# Exploring a minibinder's interface with a DUF306 protein

The binder covers a patch of strands and an adjoining loop on a DUF306 domain-containing protein from Cetobacterium. This surface mixes charged side chains with phenylalanine and methionines.

Target sequence: MKKLLLFLITTMLFVGCFGKKEDISSQIIGNTYILQGVLPESEIDINFEKDKVSGTSSVNRYFANYTLEGNKISIQEPGSTRMMGPENLMIQEQEYLKNLKDSKEIEVTKDGIILLTNSGVKLNFVKK

Starting minibinder, 85 residues: SEEELIELVKYLLRRVEIEATEEDLDEAVRTIRRLGPEEKAELLAKARRVLELLERAEGEGEEAMRPARKAFGDMYEFIWEHRDQ

Predicted structure:
Amino acid sequence: MKKLLLFLITTMLFVGCFGKKEDISSQIIGNTYILQGVLPESEIDINFEKDKVSGTSSVNRYFANYTLEGNKISIQEPGSTRMMGPENLMIQEQEYLKNLKDSKEIEVTKDGIILLTNSGVKLNFVKK
Amino acid sequence: SEEELIELVKYLLRRVEIEATEEDLDEAVRTIRRLGPEEKAELLAKARRVLELLERAEGEGEEAMRPARKAFGDMYEFIWEHRDQ
């Protein structure tokens, strides 16, 4: 019984270590990612800190608190600067911020990340 | 000086933002007054970069304004990060 209990504890720790080594948080914090498929003459990006994201949302700079549990991400309502730009870039910005707030899951890919929204939109970013 | 930095930042907020309120300006001023000397120097450099890029973009097209907006966003983020937190 003592040997069996020790074996089970060691096995549980080993399995846990494998799962924890693929922690998404440690892979993304400190990195900046560039959204693909944006309009020419614009940039959309996201930078991850421990509890905050920030970036360029086409025309404006945005900031938001977030939480991450496993691959489940929750991004709070973004604050932003209030600059005026071309109408098409402002429309792109509004759609991005809407999708960002609607994000539910994050996936780390070979070249970056994907944010999946509740509405089924995928935001594909490449690491900067 | 601190007062020169405050006036420059207030000018940029009024010039670049659609509707900078007195509350927005007051919060920025309170933040600036709390900064240490190194932080003030960094903010001044950022603010001067915004002013330079805005002047460079005057009378030019949208392509010239993009760097100015990016620099403004960077200055704004610096102030936001140092707010009463």

Every structure here, and every gain, loss or lack of change in affinity, is computed rather than measured. Each variant is built on and compared with the baseline, the best design so far.

## Variant 1

What do V16M and I18Y do? Binder Val16, in helix 1, touches target Met83, while Ile18, in the following loop, lies against target Arg82, Met83 and Met84.

Result: Predicted affinity increases, and both substitutions are kept. Met16 still touches target Met83; Tyr18 leaves it but retains the backbone hydrogen bond to target Arg82. Binder Asp74 gains a salt bridge to target Arg61 as binder Arg66 loses one to target Glu41. The larger side chains may fit the target loop better.

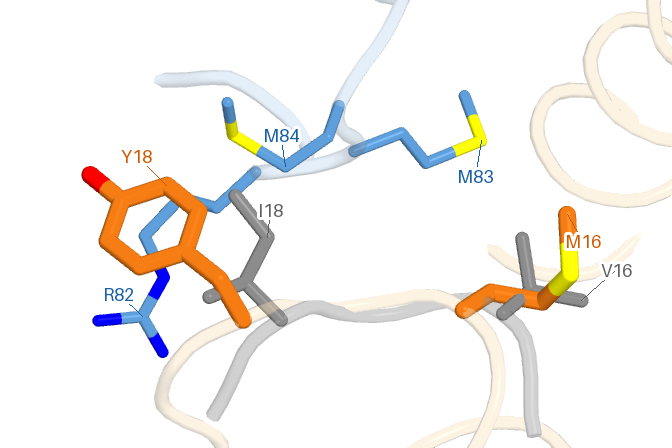
I18Y and V16M beside target Arg82, Met83 and Met84, with old side chains gray, new ones orange and target residues blue. Here and below, any dashes link polar atoms that lie close in one sampled model; some don't hold up in repeat predictions, and the text doesn't count them.

## Variant 2

How do E17Q and R69N fare? Binder loop residue Glu17 hydrogen-bonds to the backbone of target Arg82. Binder Arg69, in helix 4, touches target Met83 and bonds to the backbone of target Met84.

Result: This is expected to be a weaker binder. Gln17 preserves its bond, but the shorter Asn69 does not, and binder Met16 leaves target Met83. Those losses may explain the decline.

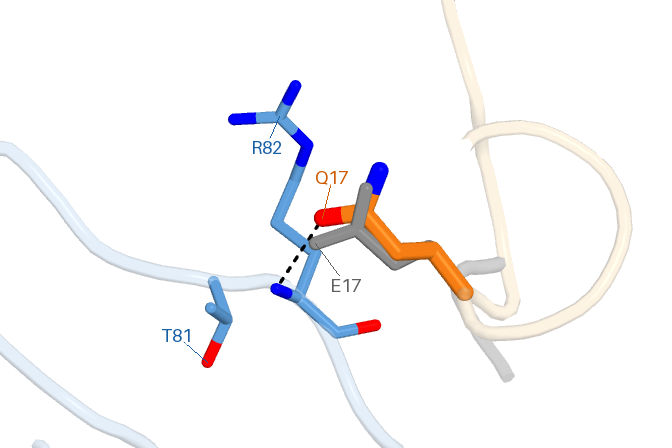
E17Q beside target Thr81 and Arg82.

## Variant 3

What if E17Q comes with G73A and D84N? Binder Glu17 contacts target Arg82, Gly73 in helix 4 grazes target Arg61, and binder Asp84 has no steady partner.

Result: Predicted affinity increases, making this the baseline. Ala73 rests against target Arg61, binder Tyr76 bonds to the backbone of target Ser80, and binder Trp80 reaches target Ala64. Alanine may fill a gap and steady the helix, although its effect is not isolated.

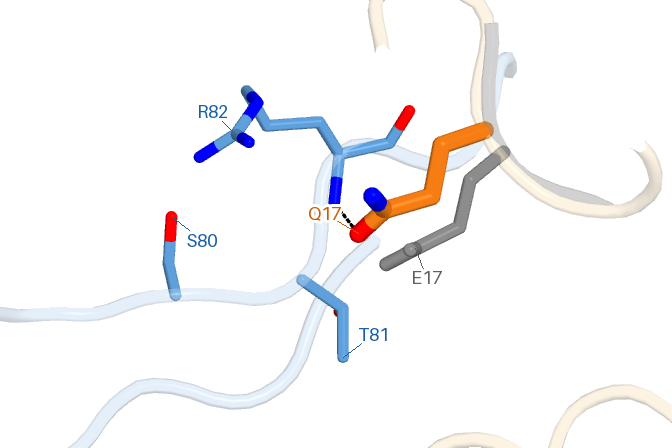
E17Q with target Ser80, Thr81 and Arg82.

## Variant 4

Do R15E, T31I and K70D matter? The original residues, in binder helices 1, 2 and 4, make no lasting target contact.

Result: A stronger binder is expected, and all three carry forward. Asp70 brushes target Arg61, and binder Asp74 forms a salt bridge with it. Replacing positive charge with negative near this arginine plausibly helps, though the other substitutions may contribute.

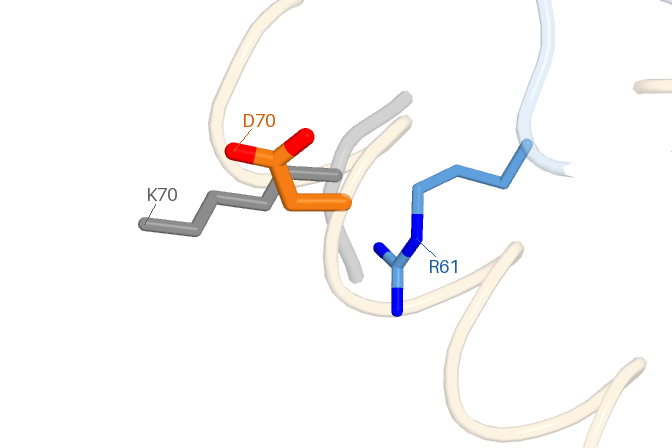
K70D beside target Arg61.

## Variant 5

What follows from R69W, A73E and W80I in helix 4? Binder Arg69 touches target Met83, Ala73 meets target Arg61, and Trp80 covers target Lys52, Phe63 and Ala64.

Result: Predicted affinity decreases sharply, so the baseline stands. No reliable binding arrangement emerges. Crowding at position 73 or losing the broad ring at 80 could be responsible.

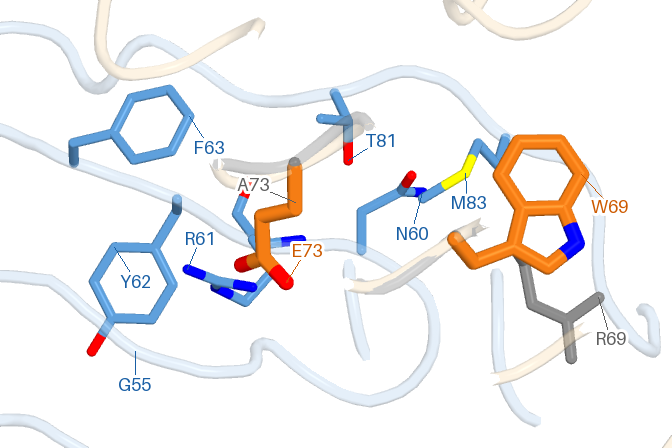
R69W and A73E overlaid on the earlier pose, near target Arg61, Phe63 and Met83.

## Variant 6

What about Q17D, Y18I and D70F? Binder Gln17 and Tyr18 hydrogen-bond to the backbone of target Arg82, Tyr18 also touches target Met84, and Asp70 skims target Arg61.

Result: The variant is expected to bind much more weakly. Its placement is uncertain, so contacts cannot explain why.

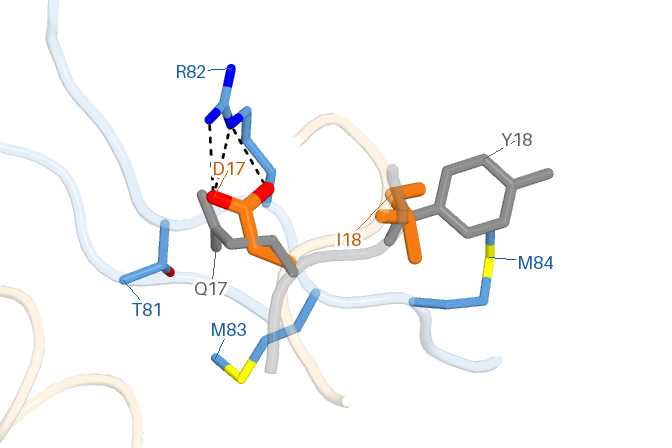
Y18I and Q17D near target Arg82, Met83 and Met84.

## Variant 7

How do M16F, D70W and E77Q affect binding? Binder Met16 and Asp70 make only glancing contacts. Glu77, in helix 4, forms salt bridges with target Lys52 and Arg61 and leans on target Phe63.

Result: There is a large decrease in predicted affinity. Phe16 reaches target Met83 and Trp70 reaches target Thr56, but the salt bridges from binder positions 74 and 77 disappear. Added packing apparently cannot replace charge pairing.

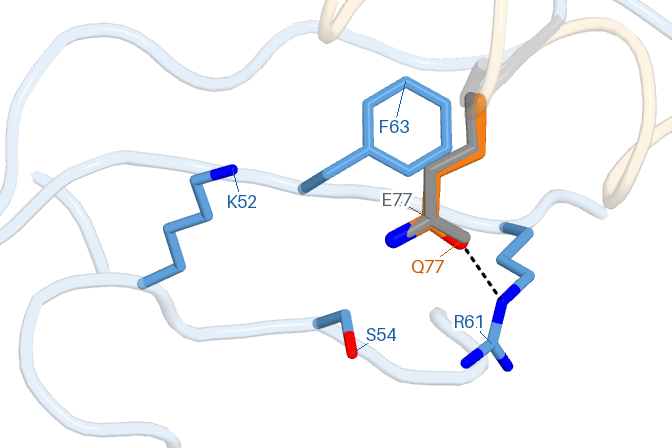
E77Q among target Lys52, Ser54, Arg61 and Phe63.

## Variant 8

What happens with Q17L, D70T and E77D? Binder Gln17 bonds to target Arg82, Asp70 borders target Arg61, and Glu77 bridges target Lys52 and Arg61.

Result: A much weaker binder is expected, with no dependable pose. Leucine cannot make side-chain hydrogen bonds, and aspartate has less reach than glutamate; either might matter.

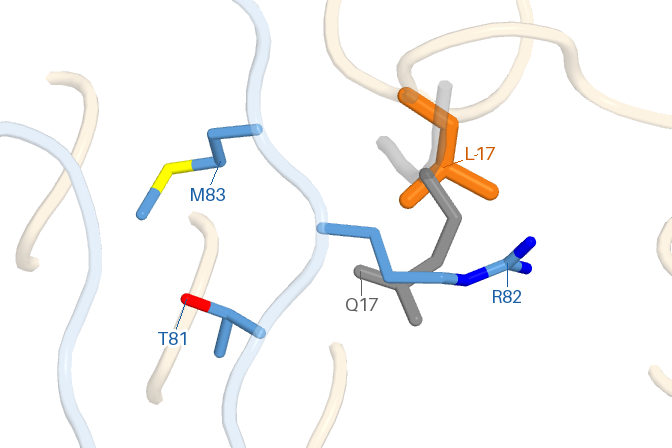
Q17L beside target Thr81, Arg82 and Met83.

## Variant 9

Where do D24Q, Y76N and E77Y lead? Binder Asp24, in helix 2, pairs with target Arg82, and Glu77 with target Lys52 and Arg61. Binder Tyr76 lies across target Phe63, Ser80 and Thr81.

Result: Predicted affinity decreases steeply, and the complex cannot be modelled with confidence. Removing two acids and a well-seated ring probably strips away too much support.

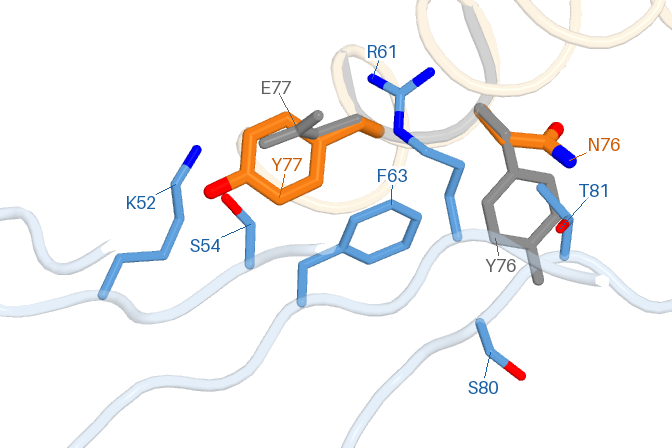
E77Y and Y76N overlaid on the earlier pose, near target Lys52, Arg61, Phe63 and Thr81.

## Variant 10

What do Y18P, E77Q and W80Y change? Binder Tyr18 bonds backbone to backbone with target Arg82, while Glu77 and Trp80 both contact target Lys52 and Phe63.

Result: Predicted affinity decreases. Pro18, lacking an amide hydrogen, loses the backbone bond. Gln77 trades salt bridges for a hydrogen bond to target Arg61, and Tyr80 retains only target Phe63. Each loss may contribute.

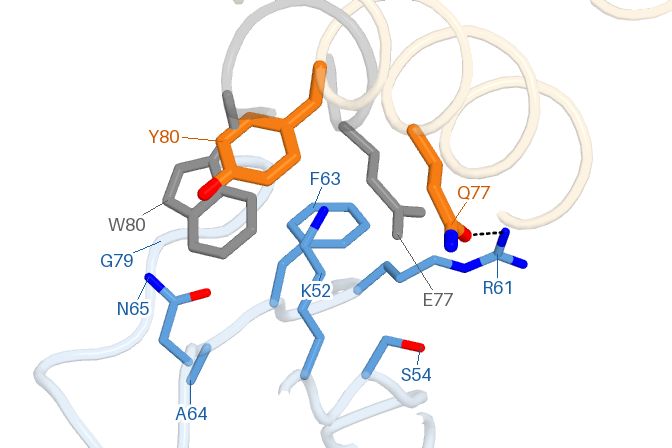
E77Q and W80Y near target Lys52, Arg61, Phe63 and Ala64.

## Variant 11

How does the design respond to Q17S, A73Q and D74Y? Binder Gln17 bonds to target Arg82, while Ala73 nestles against target Arg61 and Asp74 pairs with its charge.

Result: Far weaker binding is expected, and no clear pose is found. Extra bulk and lost negative charge beside target Arg61 are plausible causes.

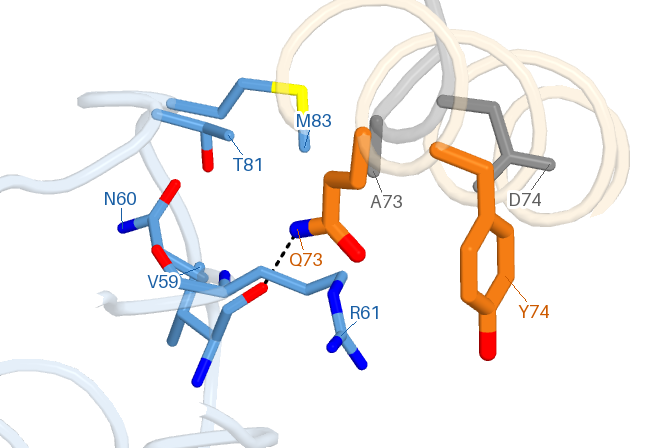
A73Q and D74Y near target Val59, Asn60 and Arg61.

## Variant 12

What if M16E accompanies E77Q and W80Y? Binder Met16 grazes target Arg82 and Met83, and binder Glu77 and Trp80 sit over target Lys52 and Phe63.

Result: Predicted affinity decreases greatly. Glu16 stays peripheral, Gln77 forms no salt bridges, and Tyr80 covers less surface. As in variant 10, binder Glu81 loses target Lys52 and binder Arg83 loses target Asn65, suggesting that the shared substitutions loosen this end of the interface.

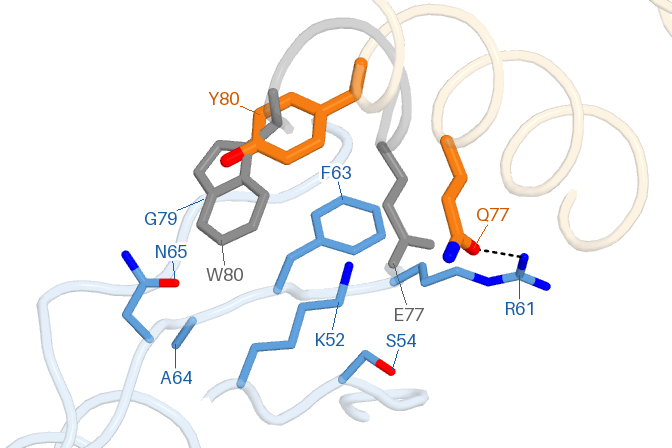
E77Q and W80Y with target Lys52, Arg61, Phe63 and Asn65.

## Variant 13

What is the effect of R48Q and R56A? Both arginines sit in binder helix 3 without steady target contacts.

Result: Predicted affinity is essentially unchanged, and the baseline stays. Neither replacement engages the target, which probably explains the indifference.

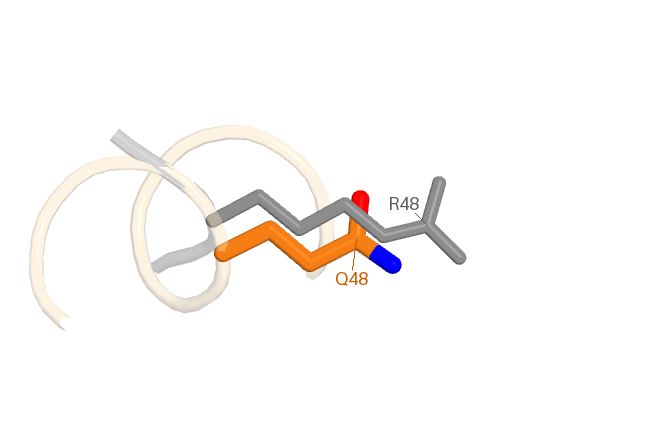
R48Q, with no target residue near enough to draw.

## Variant 14

How do W80L and E81Q perform? In helix 4, Trp80 spans target Lys52, Phe63 and Ala64, and Glu81 forms a salt bridge with that lysine.

Result: This is expected to be a far weaker binder. Leu80 touches only target Phe63, Gln81 disengages, and binder Glu77 also loses its bridge to target Lys52. Reduced coverage and charge pairing likely share the blame.

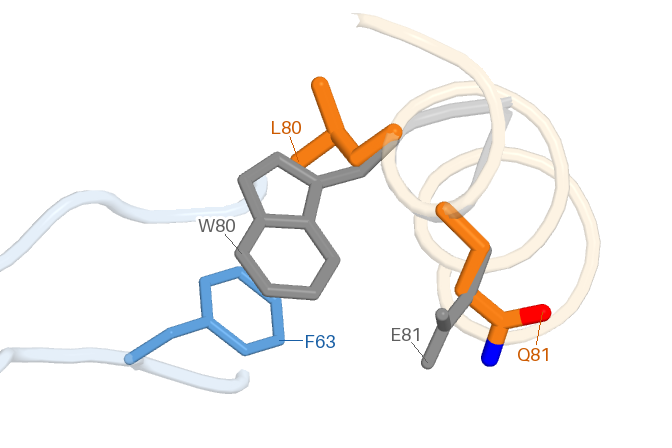
W80L and E81Q near target Phe63, with the old binder overlaid on the new pose.

## Variant 15

What comes of S1G, A20V and K46L? Binder Ser1 and Ala20 lie in loops and Lys46 in helix 3, none consistently touching the target.

Result: Predicted affinity increases, and all three join the baseline. Only Val20 reaches the target, brushing its Arg82, so the contacts offer little explanation.

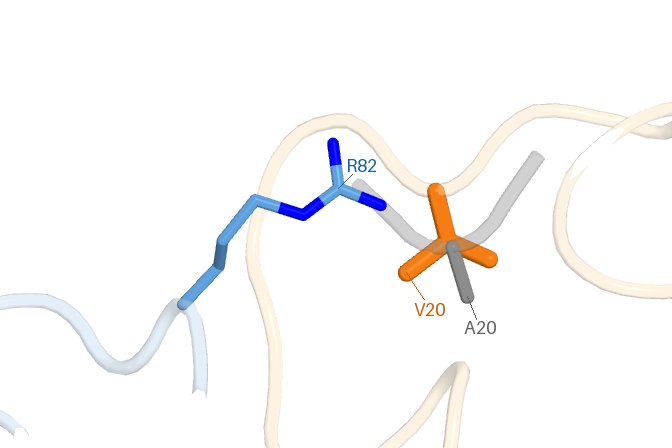
A20V beside target Arg82.

## Variant 16

What do Q17H, Y18V and D70Y bring? Binder Gln17 and Tyr18 bond to target Arg82, and Tyr18 now also contacts target Met83, Met84 and Met90. The backbone of binder Asp70 bonds to target Arg61.

Result: Predicted affinity decreases substantially. Both loop hydrogen bonds survive, but Val18 packs against target Met84 alone and Tyr70 loses the bond to target Arg61. Thinner packing over the methionines may be part of the cost.

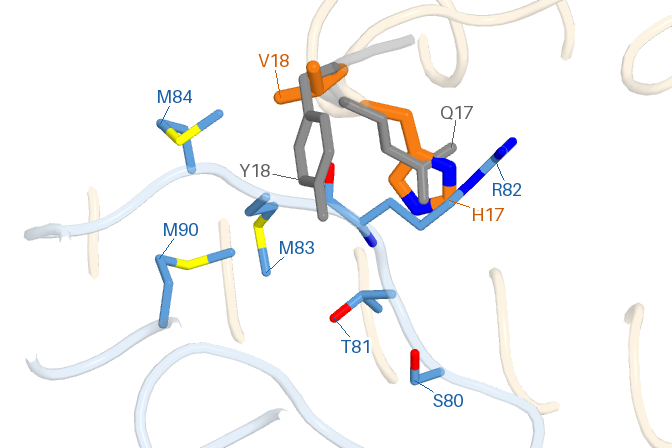
Y18V and Q17H near target Arg82, Met83, Met84 and Met90.

## Variant 17

How do V20W, A73I and E81F turn out? Binder Val20 skims target Arg82, Ala73 meets target Arg61, and Glu81 pairs with target Lys52.

Result: A much weaker binder is expected. Ile73 adds contact with target Met83, but the binder shifts, and its positions 24, 74 and 81 lose their salt bridges. Neither Trp20 nor Phe81 finds a steady partner. The added bulk may push the interface out of alignment.

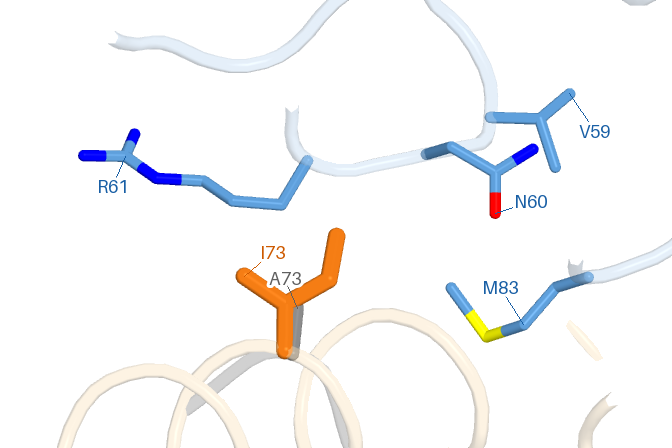
A73I near target Arg61 and Met83, with the old binder overlaid on the new pose.

## What does this target want from a binder?

The best design is variant 15, predicted to bind far more strongly than the start. It carries S1G, R15E, V16M, E17Q, I18Y, A20V, T31I, K46L, K70D, G73A and D84N.

Final sequence: GEEELIELVKYLLREMQYEVTEEDLDEAVRIIRRLGPEEKAELLALARRVLELLERAEGEGEEAMRPARDAFADMYEFIWEHRNQ

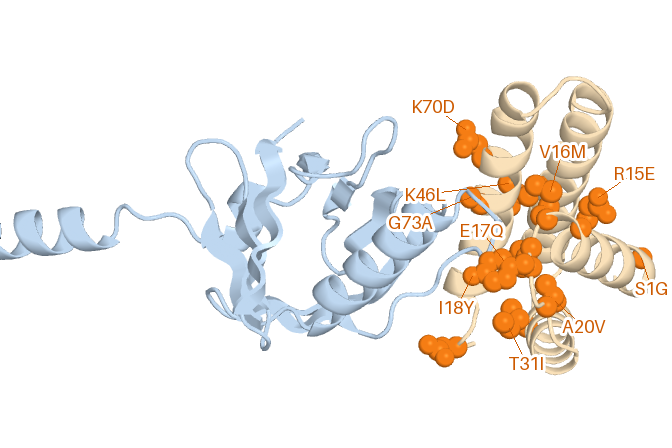
The final complex, with the target pale blue, the binder pale orange and side chains that differ from the start as orange spheres.

Because the substitutions come in groups, individual preferences are inferences. In the binder's loop, the predictions favor Gln17 and Tyr18 hydrogen-bonding to the backbone of target Arg82, with the tyrosine ring covering the nearby methionines. Binder Asp24 balances that arginine's charge.

Along helix 4, they favor acids at 74, 77 and 81 facing target Arg61 and Lys52, aspartate at 70, and a compact alanine at 73. Binder Tyr76 and Trp80 supply broad aromatic surfaces around target Phe63.

The predictions weigh against neutralizing those acids, adding bulk at binder positions 70 or 73, and shrinking the rings at 18, 76 or 80.